# Fitting a nanobody to an FHA domain

How does one binder satisfy a surface that is charged, polar and greasy all at once? The target, an FHA domain-containing protein from Pseudomonadota, presents arginines, acidic side chains, small polar residues and hydrophobic groups within a single site. A binder must cover the nonpolar parts while offering partners to the polar groups it separates from water.

The target sequence: MASLSQLVDSVVVTTFEVDKPEVRVGRRADNDIRIDEISVSGHHALIECVANAYLEGTVDYYITDRSSTNGTFVNDLRISDRQRLNSGDRVRIGWNEFRFVDEDESAMEKTAYILD

The starting nanobody: QVQLQESGGGLVQAGGSLRLSCTVSGRTSSRYATGWFRQAAGKGREFVAAMSWDSGRTYHTDSVKGRFTISKDSAKNTMYLQMNSLKPEDTAVYYCAHISDGADSEDDDPKYNWGQGTQVTVSS

A model of the two together, with the target as the first chain:
Amino acid sequence: MASLSQLVDSVVVTTFEVDKPEVRVGRRADNDIRIDEISVSGHHALIECVANAYLEGTVDYYITDRSSTNGTFVNDLRISDRQRLNSGDRVRIGWNEFRFVDEDESAMEKTAYILD
Amino acid sequence: QVQLQESGGGLVQAGGSLRLSCTVSGRTSSRYATGWFRQAAGKGREFVAAMSWDSGRTYHTDSVKGRFTISKDSAKNTMYLQMNSLKPEDTAVYYCAHISDGADSEDDDPKYNWGQGTQVTVSS
Repeated sequence: MASLSQLVDSVVVTTFEVDKPEVRVGRRADNDIRIDEISVSGHHALIECVANAYLEGTVDYYITDRSSTNGTFVNDLRISDRQRLNSGDRVRIGWNEFRFVDEDESAMEKTAYILD
Repeated sequence: QVQLQESGGGLVQAGGSLRLSCTVSGRTSSRYATGWFRQAAGKGREFVAAMSWDSGRTYHTDSVKGRFTISKDSAKNTMYLQMNSLKPEDTAVYYCAHISDGADSEDDDPKYNWGQGTQVTVSS
């Protein structure tokens, strides 16, 4: 499962589940993740969960900026195209900082090290 | 119409401090923020820090956390940016901005009014 945890001064204050094929992020109430903060556009970003063709039961996550005023950032870089999210990535929506966690990705990384 | 006046820029040595001021006048919405953005030569304008005027909640970009502090004097309608431990990479034109939430529209996108900017130069 995946989550997006809001950070204030490096402390988690709220955690949102990323549990739908399309998770809409924005200030308006019709978003799946609502961030009611002035720097956030009404329809700010979209997170997509795409089934992995090689590893049944796993998903890959992507984020797209929806022409927001203040931008969407992954690891301090403003995204312009669909961007893959990896576990541990820092995501910023306007002025709001988040950490993305994908527990399935973490488990797969550990499996890859078993080759020895 | 919202008007913004910045002051406090200048030349300072690395490790030094400056305090920027931004006075807001004119008609404002009931919900707004005042913030600082900066633009280094040859680069785009980037977010530095902001404060929600009604709640006092503050926001800082990672590169300035722990070094810059945003505050306000509500009686003077003035926001301050205290900049400590300045580094050469902090050199930029600093712009004050008034940001409203754009309520009452389908887009609800933030709307900006900008100041004229004040130069901050940090020498090594």

All structures and binding changes here come from a computational model's predictions, and none is measured. Numbering runs sequentially along each chain, without an antibody scheme. Every mutation is in the binder, and each candidate is built on and compared with the running best, initially the starting design.

## CDR3 and its neighbors

What does S to G at position 100 do to predicted binding? Essentially nothing, so the starting design stays. Both serine and glycine only graze the target's I38, suggesting that the hydroxyl contributes little. The binder's framework residues D62 and K65 lose their salt bridges to the target's R90 and E97, at no evident cost.

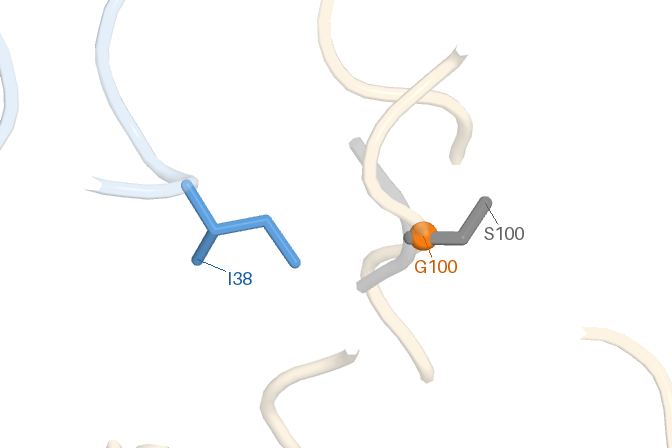
S to G at position 100 beside the target's I38, with the old side chain in gray, the new in orange and target residues in blue. Only one of the repeated predictions is pictured each time, with dashes for its possible hydrogen bonds; the discussion ignores those that don't recur across predictions.

Do I to M at position 99 and P to K at position 110 damage the interface? Yes, predicted binding suffers, and both are dropped. Methionine rests on the target's W95 as isoleucine does. Proline, however, lies against the target's S39, V40, S41 and T69, where lysine finds no lasting contact. The binder's D108 also loses its bonds to the target's R27 and R28. The lost proline packing is a plausible cause, though the mutations are not separated.

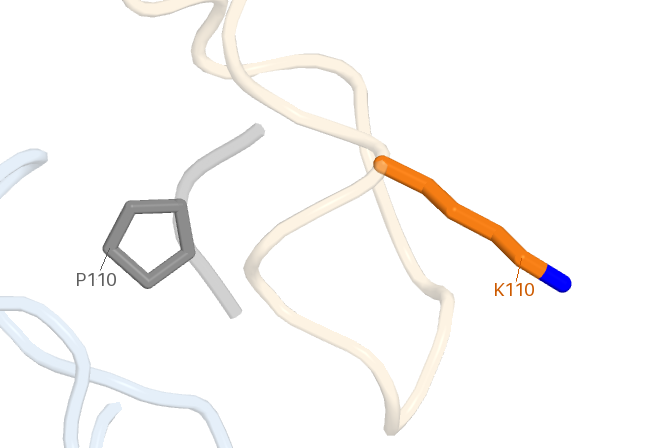
P to K at position 110, with the old binder laid onto the new pose and no target residue near enough to draw.

## CDR2 and the target's tryptophan

Does the candidate with A to G at position 33 and Y to D at position 59 improve binding? No, it is a large predicted regression and is set aside. The binder's A33, in CDR1, and Y59, in CDR2, both lie against the target's W95, and Y59 also meets the target's E37. The candidate has no reliable modelled pose, but stripping nonpolar surface from around a tryptophan is a reasonable explanation.

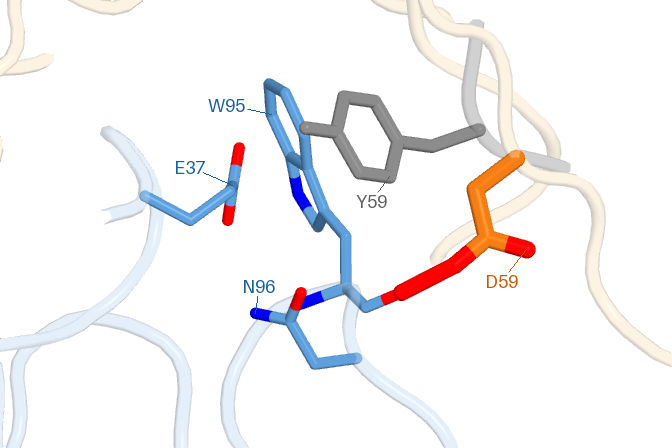
Y to D at position 59, with the target's E37, W95 and N96.

Is Y to E at position 59, alone, expected to keep, gain or lose binding? It is likely to lose binding, and is not kept. Again the model cannot place the binder with confidence. Glutamate lacks the ring that covers the target's W95, and may bring a negative charge near the target's E37.

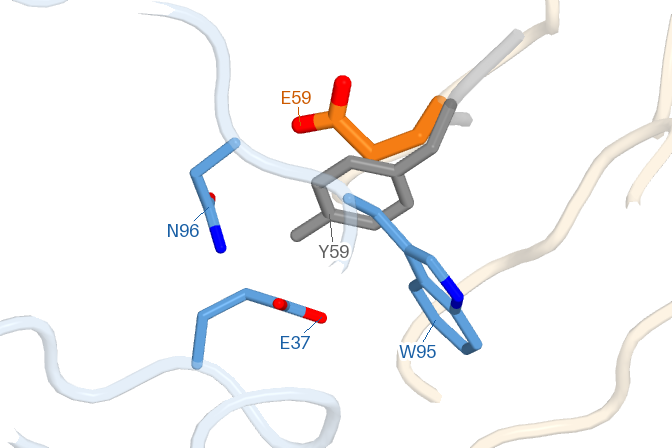
Y to E at position 59, with the target's E37, W95 and N96.

Would Y to T at position 59 hurt the binder's grip? Yes, predicted binding weakens, so tyrosine stays. This pose is uncertain too. Threonine is uncharged, so repulsion cannot explain all the substitutions here. What they share is the loss of a broad aromatic side chain, which probably matters most.

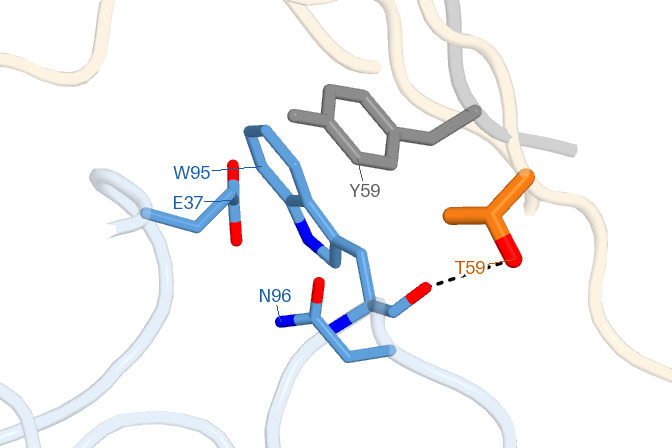
T in place of Y at position 59, near the target's E37, W95 and N96.

## Along CDR3

Do I to V at position 99 and A to D at position 103 give better affinity than the running best has? Yes, predicted affinity is better, and this candidate becomes the running best. Valine keeps the contact with the target's W95 using one less carbon, while neither alanine nor aspartate at 103 holds a steady contact. The contacts do not explain the gain, and neither mutation can claim it alone.

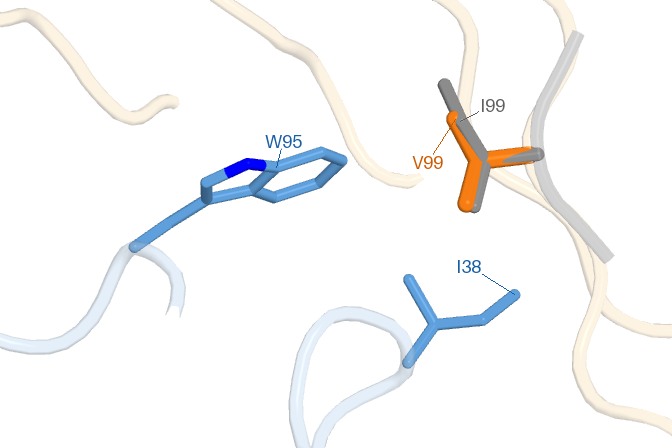
I to V at position 99, with the target's I38 and W95.

What consequence does P to T at position 110 have? Predicted binding is about unchanged, and proline is retained. Threonine gives up packing against the target's S39, V40 and S41, but still meets T69 and hydrogen-bonds to the backbone of I38. A compact polar residue can apparently trade some packing for a hydrogen bond.

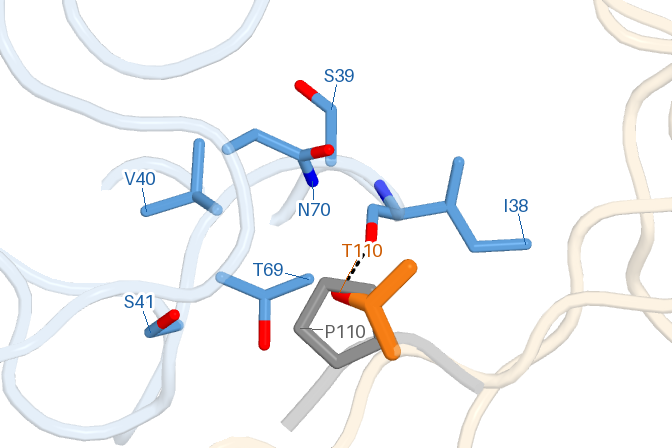
P to T at position 110, with the target's I38, S39, V40, S41, T69 and N70.

Can you tell whether S to Y at position 105 and D to L at position 107 damage the interface? They do: predicted binding suffers badly, and neither is kept. The binder's S105 has no steady contact, and its D107 only brushes the target's R28 and H43. With no dependable pose for the candidate, contacts cannot explain the loss. Larger, greasier residues might disturb the loop's shape.

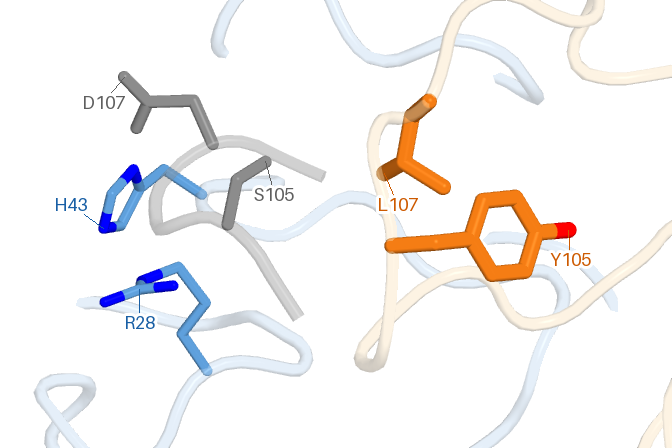
S to Y at position 105 and D to L at position 107, laid onto the earlier design's pose near the target's R28 and H43.

Do V to W at position 99 and D to Y at position 101 represent an improvement? No, the model predicts a regression, and the running best stands. Tryptophan keeps the target's W95 and adds packing and a backbone hydrogen bond at I38. Tyrosine leans on the target's R27 and I38, which aspartate only skims in the running best. Yet the binder's A33 leaves the target's W95, and its R31 loses a hydrogen bond to the target's D36 backbone. The bulky rings may gain their contacts by displacing others.

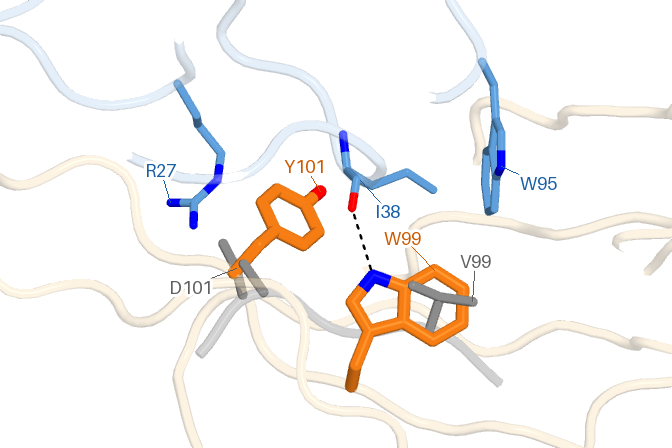
V to W at position 99 and D to Y at position 101, with the target's R27, I38 and W95.

Should D to S at position 108 keep, gain or lose binding? It is predicted to keep it, and aspartate stays. In the running best, the binder's D108 bonds backbone to backbone with the target's G42, whereas serine's backbone bonds to the target's R27. Both use the main chain, which may be why the charge is dispensable at this stage.

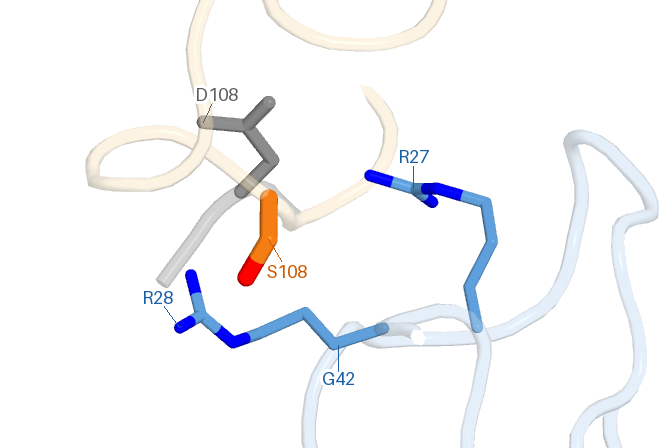
D to S at position 108, with the target's R27, R28 and G42.

## The target's polar loops

Would R to K at position 31 and P to H at position 110 hurt the grip? Yes, predicted binding weakens, and both are discarded. In CDR1, arginine forms a salt bridge with the target's D36 and hydrogen-bonds to its backbone, while lysine hardly reaches it. Histidine adds hydrogen bonds to the target's R27 and T69 and the backbones of I38 and V40, though the binder's Y112 loses packing on the target's N70. Arginine's forked, hydrogen-bonding tip may be worth more than histidine's gains, but either mutation could be responsible.

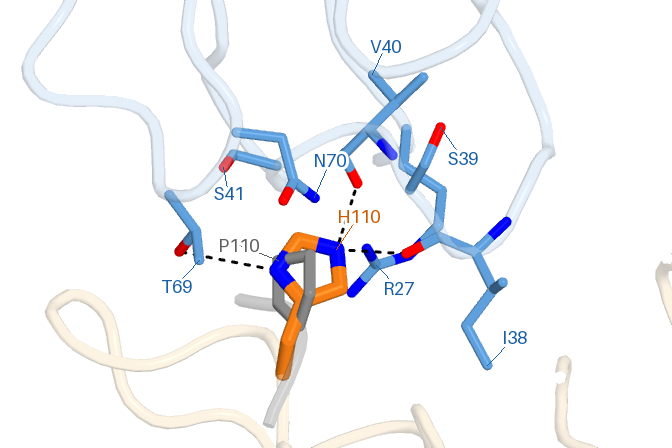
P to H at position 110, with the target's R27, I38, S39, V40, S41, T69 and N70.

Do D to E at position 109 and Y to F at position 112 raise affinity above the running best's? Yes, in the model they do, and both are carried forward. Aspartate bonds to the target's G42 backbone, while the longer glutamate packs against the target's S41 and hydrogen-bonds to S41 and T69. Phenylalanine gives up tyrosine's hydrogen bond to the target's N70 but still covers T69 and N70. Glutamate's reach toward these hydroxyls is a plausible benefit, although it is not tested alone.

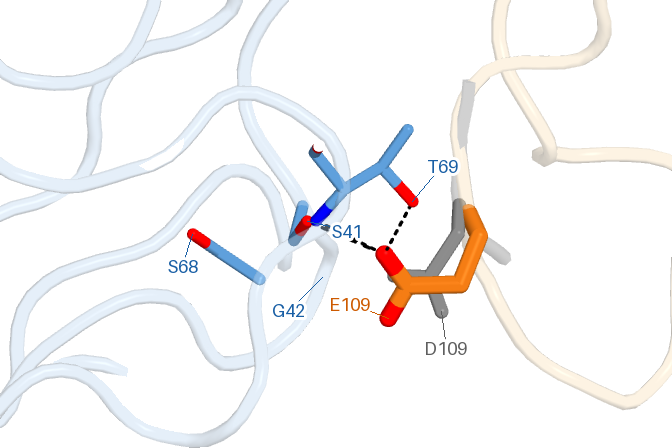
D to E at position 109, with the target's S41, G42, S68 and T69.

## Around the target's I38 and D36

What follows from S to N at position 100 and G to T at position 102? Predicted binding becomes weaker, so neither is adopted. Asparagine grazes the target's I38 just as serine does, and threonine loses glycine's faint touch on the target's R27. The binder's D101 even gains a salt bridge with that arginine. These contacts hardly explain the decline, but replacing glycine could restrict the loop's backbone.

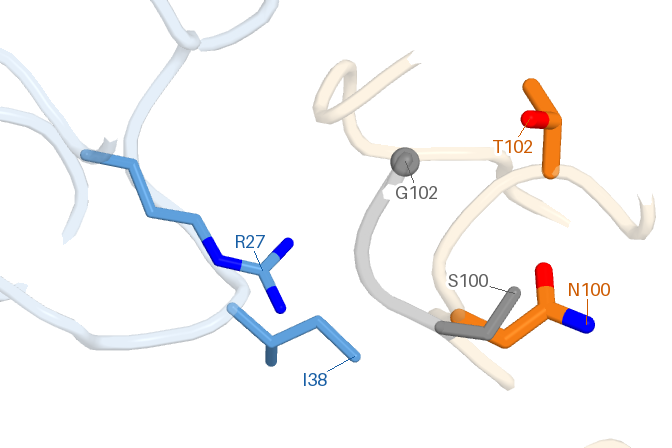
S to N at position 100 and G to T at position 102, with the target's R27 and I38.

Does S to D at position 52 damage the interface? No, it is predicted to benefit binding, and this candidate becomes the running best. In CDR2, serine has no steady contact, and aspartate only brushes the target's I38. Elsewhere, the binder's R31 packs against the target's D36 and recovers a hydrogen bond to its backbone, and the binder's V99 now meets the target's I38. The benefit seems indirect, perhaps from settling neighboring loops.

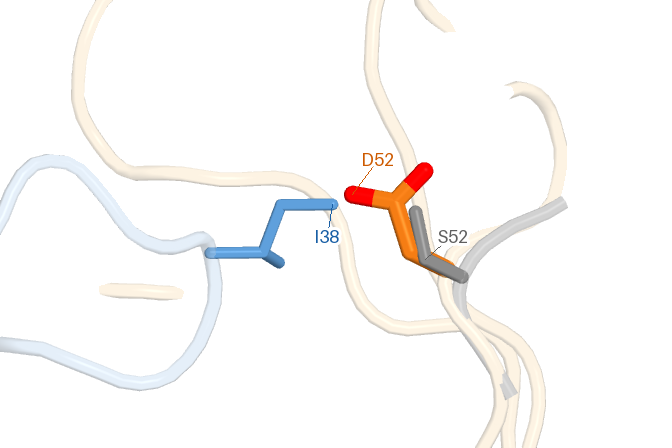
S to D at position 52, beside the target's I38.

Do R to V at position 31 and D to A at position 108 make for an improvement? No, predicted binding falls sharply, and both are dropped. Valine loses arginine's hold on the target's D36. The binder's D108 by now forms salt bridges with the target's R27 and R28, but alanine keeps only the backbone bond to G42. Charge pairing disappears in both places, and since serine is tolerated at 108 earlier, the arginine may be the greater loss.

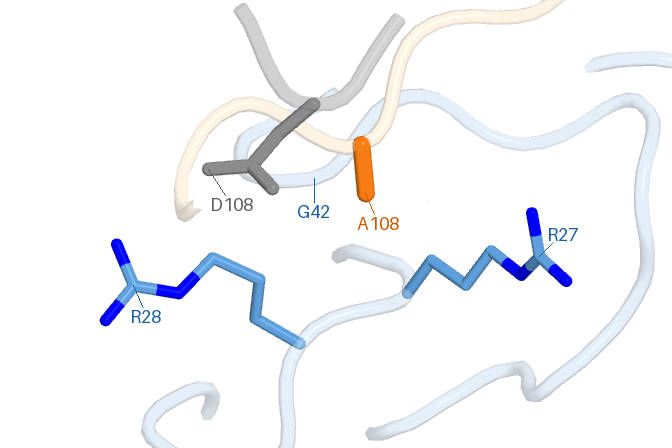
D to A at position 108, with the target's R27, R28 and G42.

Is S to P at position 100 likely to keep, gain or lose binding? It is predicted to lose a great deal, so serine stays. The model finds no trustworthy pose. Serine makes only glancing contact with the target's I38 and glycine can replace it, so the trouble probably lies in the backbone, which proline constrains and deprives of an amide hydrogen.

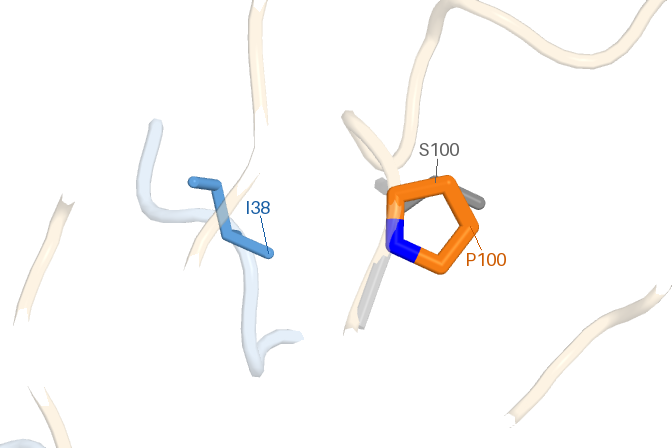
S to P at position 100, laid onto the earlier design's pose beside the target's I38.

Would R to S at position 31 and E to Y at position 109 hurt the grip? Yes, predicted binding weakens greatly, and the running best is unchanged. Serine no longer reaches the target's D36. Tyrosine still touches the target's S41 but lacks glutamate's hydrogen bonds to S41 and T69. Either loss could account for the decline.

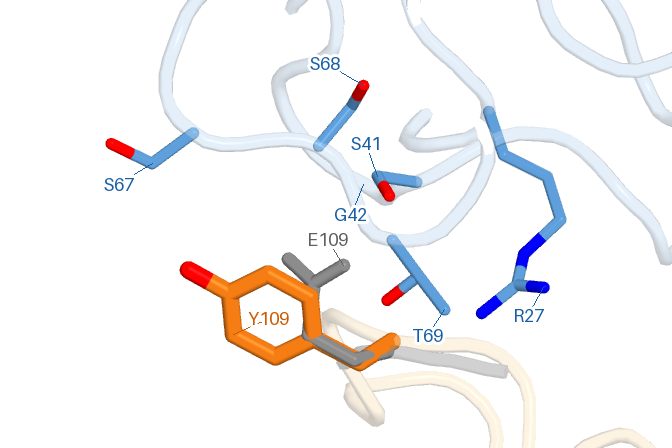
E to Y at position 109, with the target's R27, S41, G42, S67, S68 and T69.

## The interface as a whole

The best design overall carries S to D at position 52, I to V at 99, A to D at 103, D to E at 109 and Y to F at 112. Its predicted binding is far better than the starting design's, and its modelled interface is moderately confident.

Its sequence: QVQLQESGGGLVQAGGSLRLSCTVSGRTSSRYATGWFRQAAGKGREFVAAMDWDSGRTYHTDSVKGRFTISKDSAKNTMYLQMNSLKPEDTAVYYCAHVSDGDDSEDDEPKFNWGQGTQVTVSS

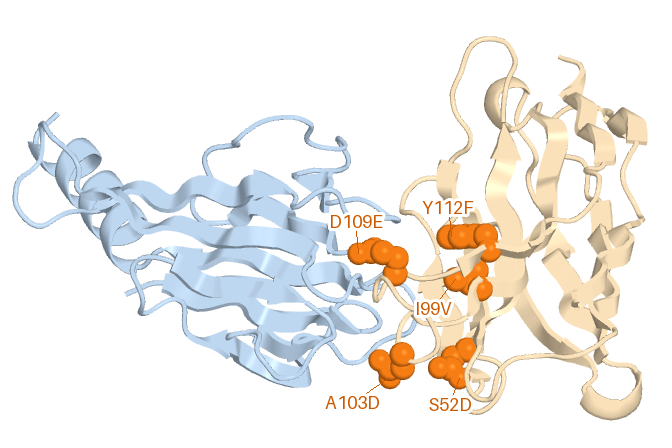
The whole final complex, with the target in pale blue, the binder in pale orange and side chains that differ from the start as orange spheres.

So what does this target want? The predictions favor a nonpolar cradle for its W95, made from the binder's A33, F47, A50, V99 and aromatic Y59, with A33 and V99 also covering the target's I38. They favor arginine at binder position 31 opposite the target's D36, though every replacement there comes with another mutation.

Along the target's polar loops, the model prefers a compact proline or threonine at 110, and glutamate at 109 paired with phenylalanine at 112. In the final model, the binder's D103 pairs with the target's R27, and its D108 with R27 and R28, so acids suit this edge. Aspartate at 52 is favored despite little direct contact.

The predictions argue against giving up the ring at 59 or putting proline at 100. With less certainty, because the mutations are paired, they also discourage bulky rings at 99 and 101, lysine or histidine at 110, and greasier residues at 105 and 107.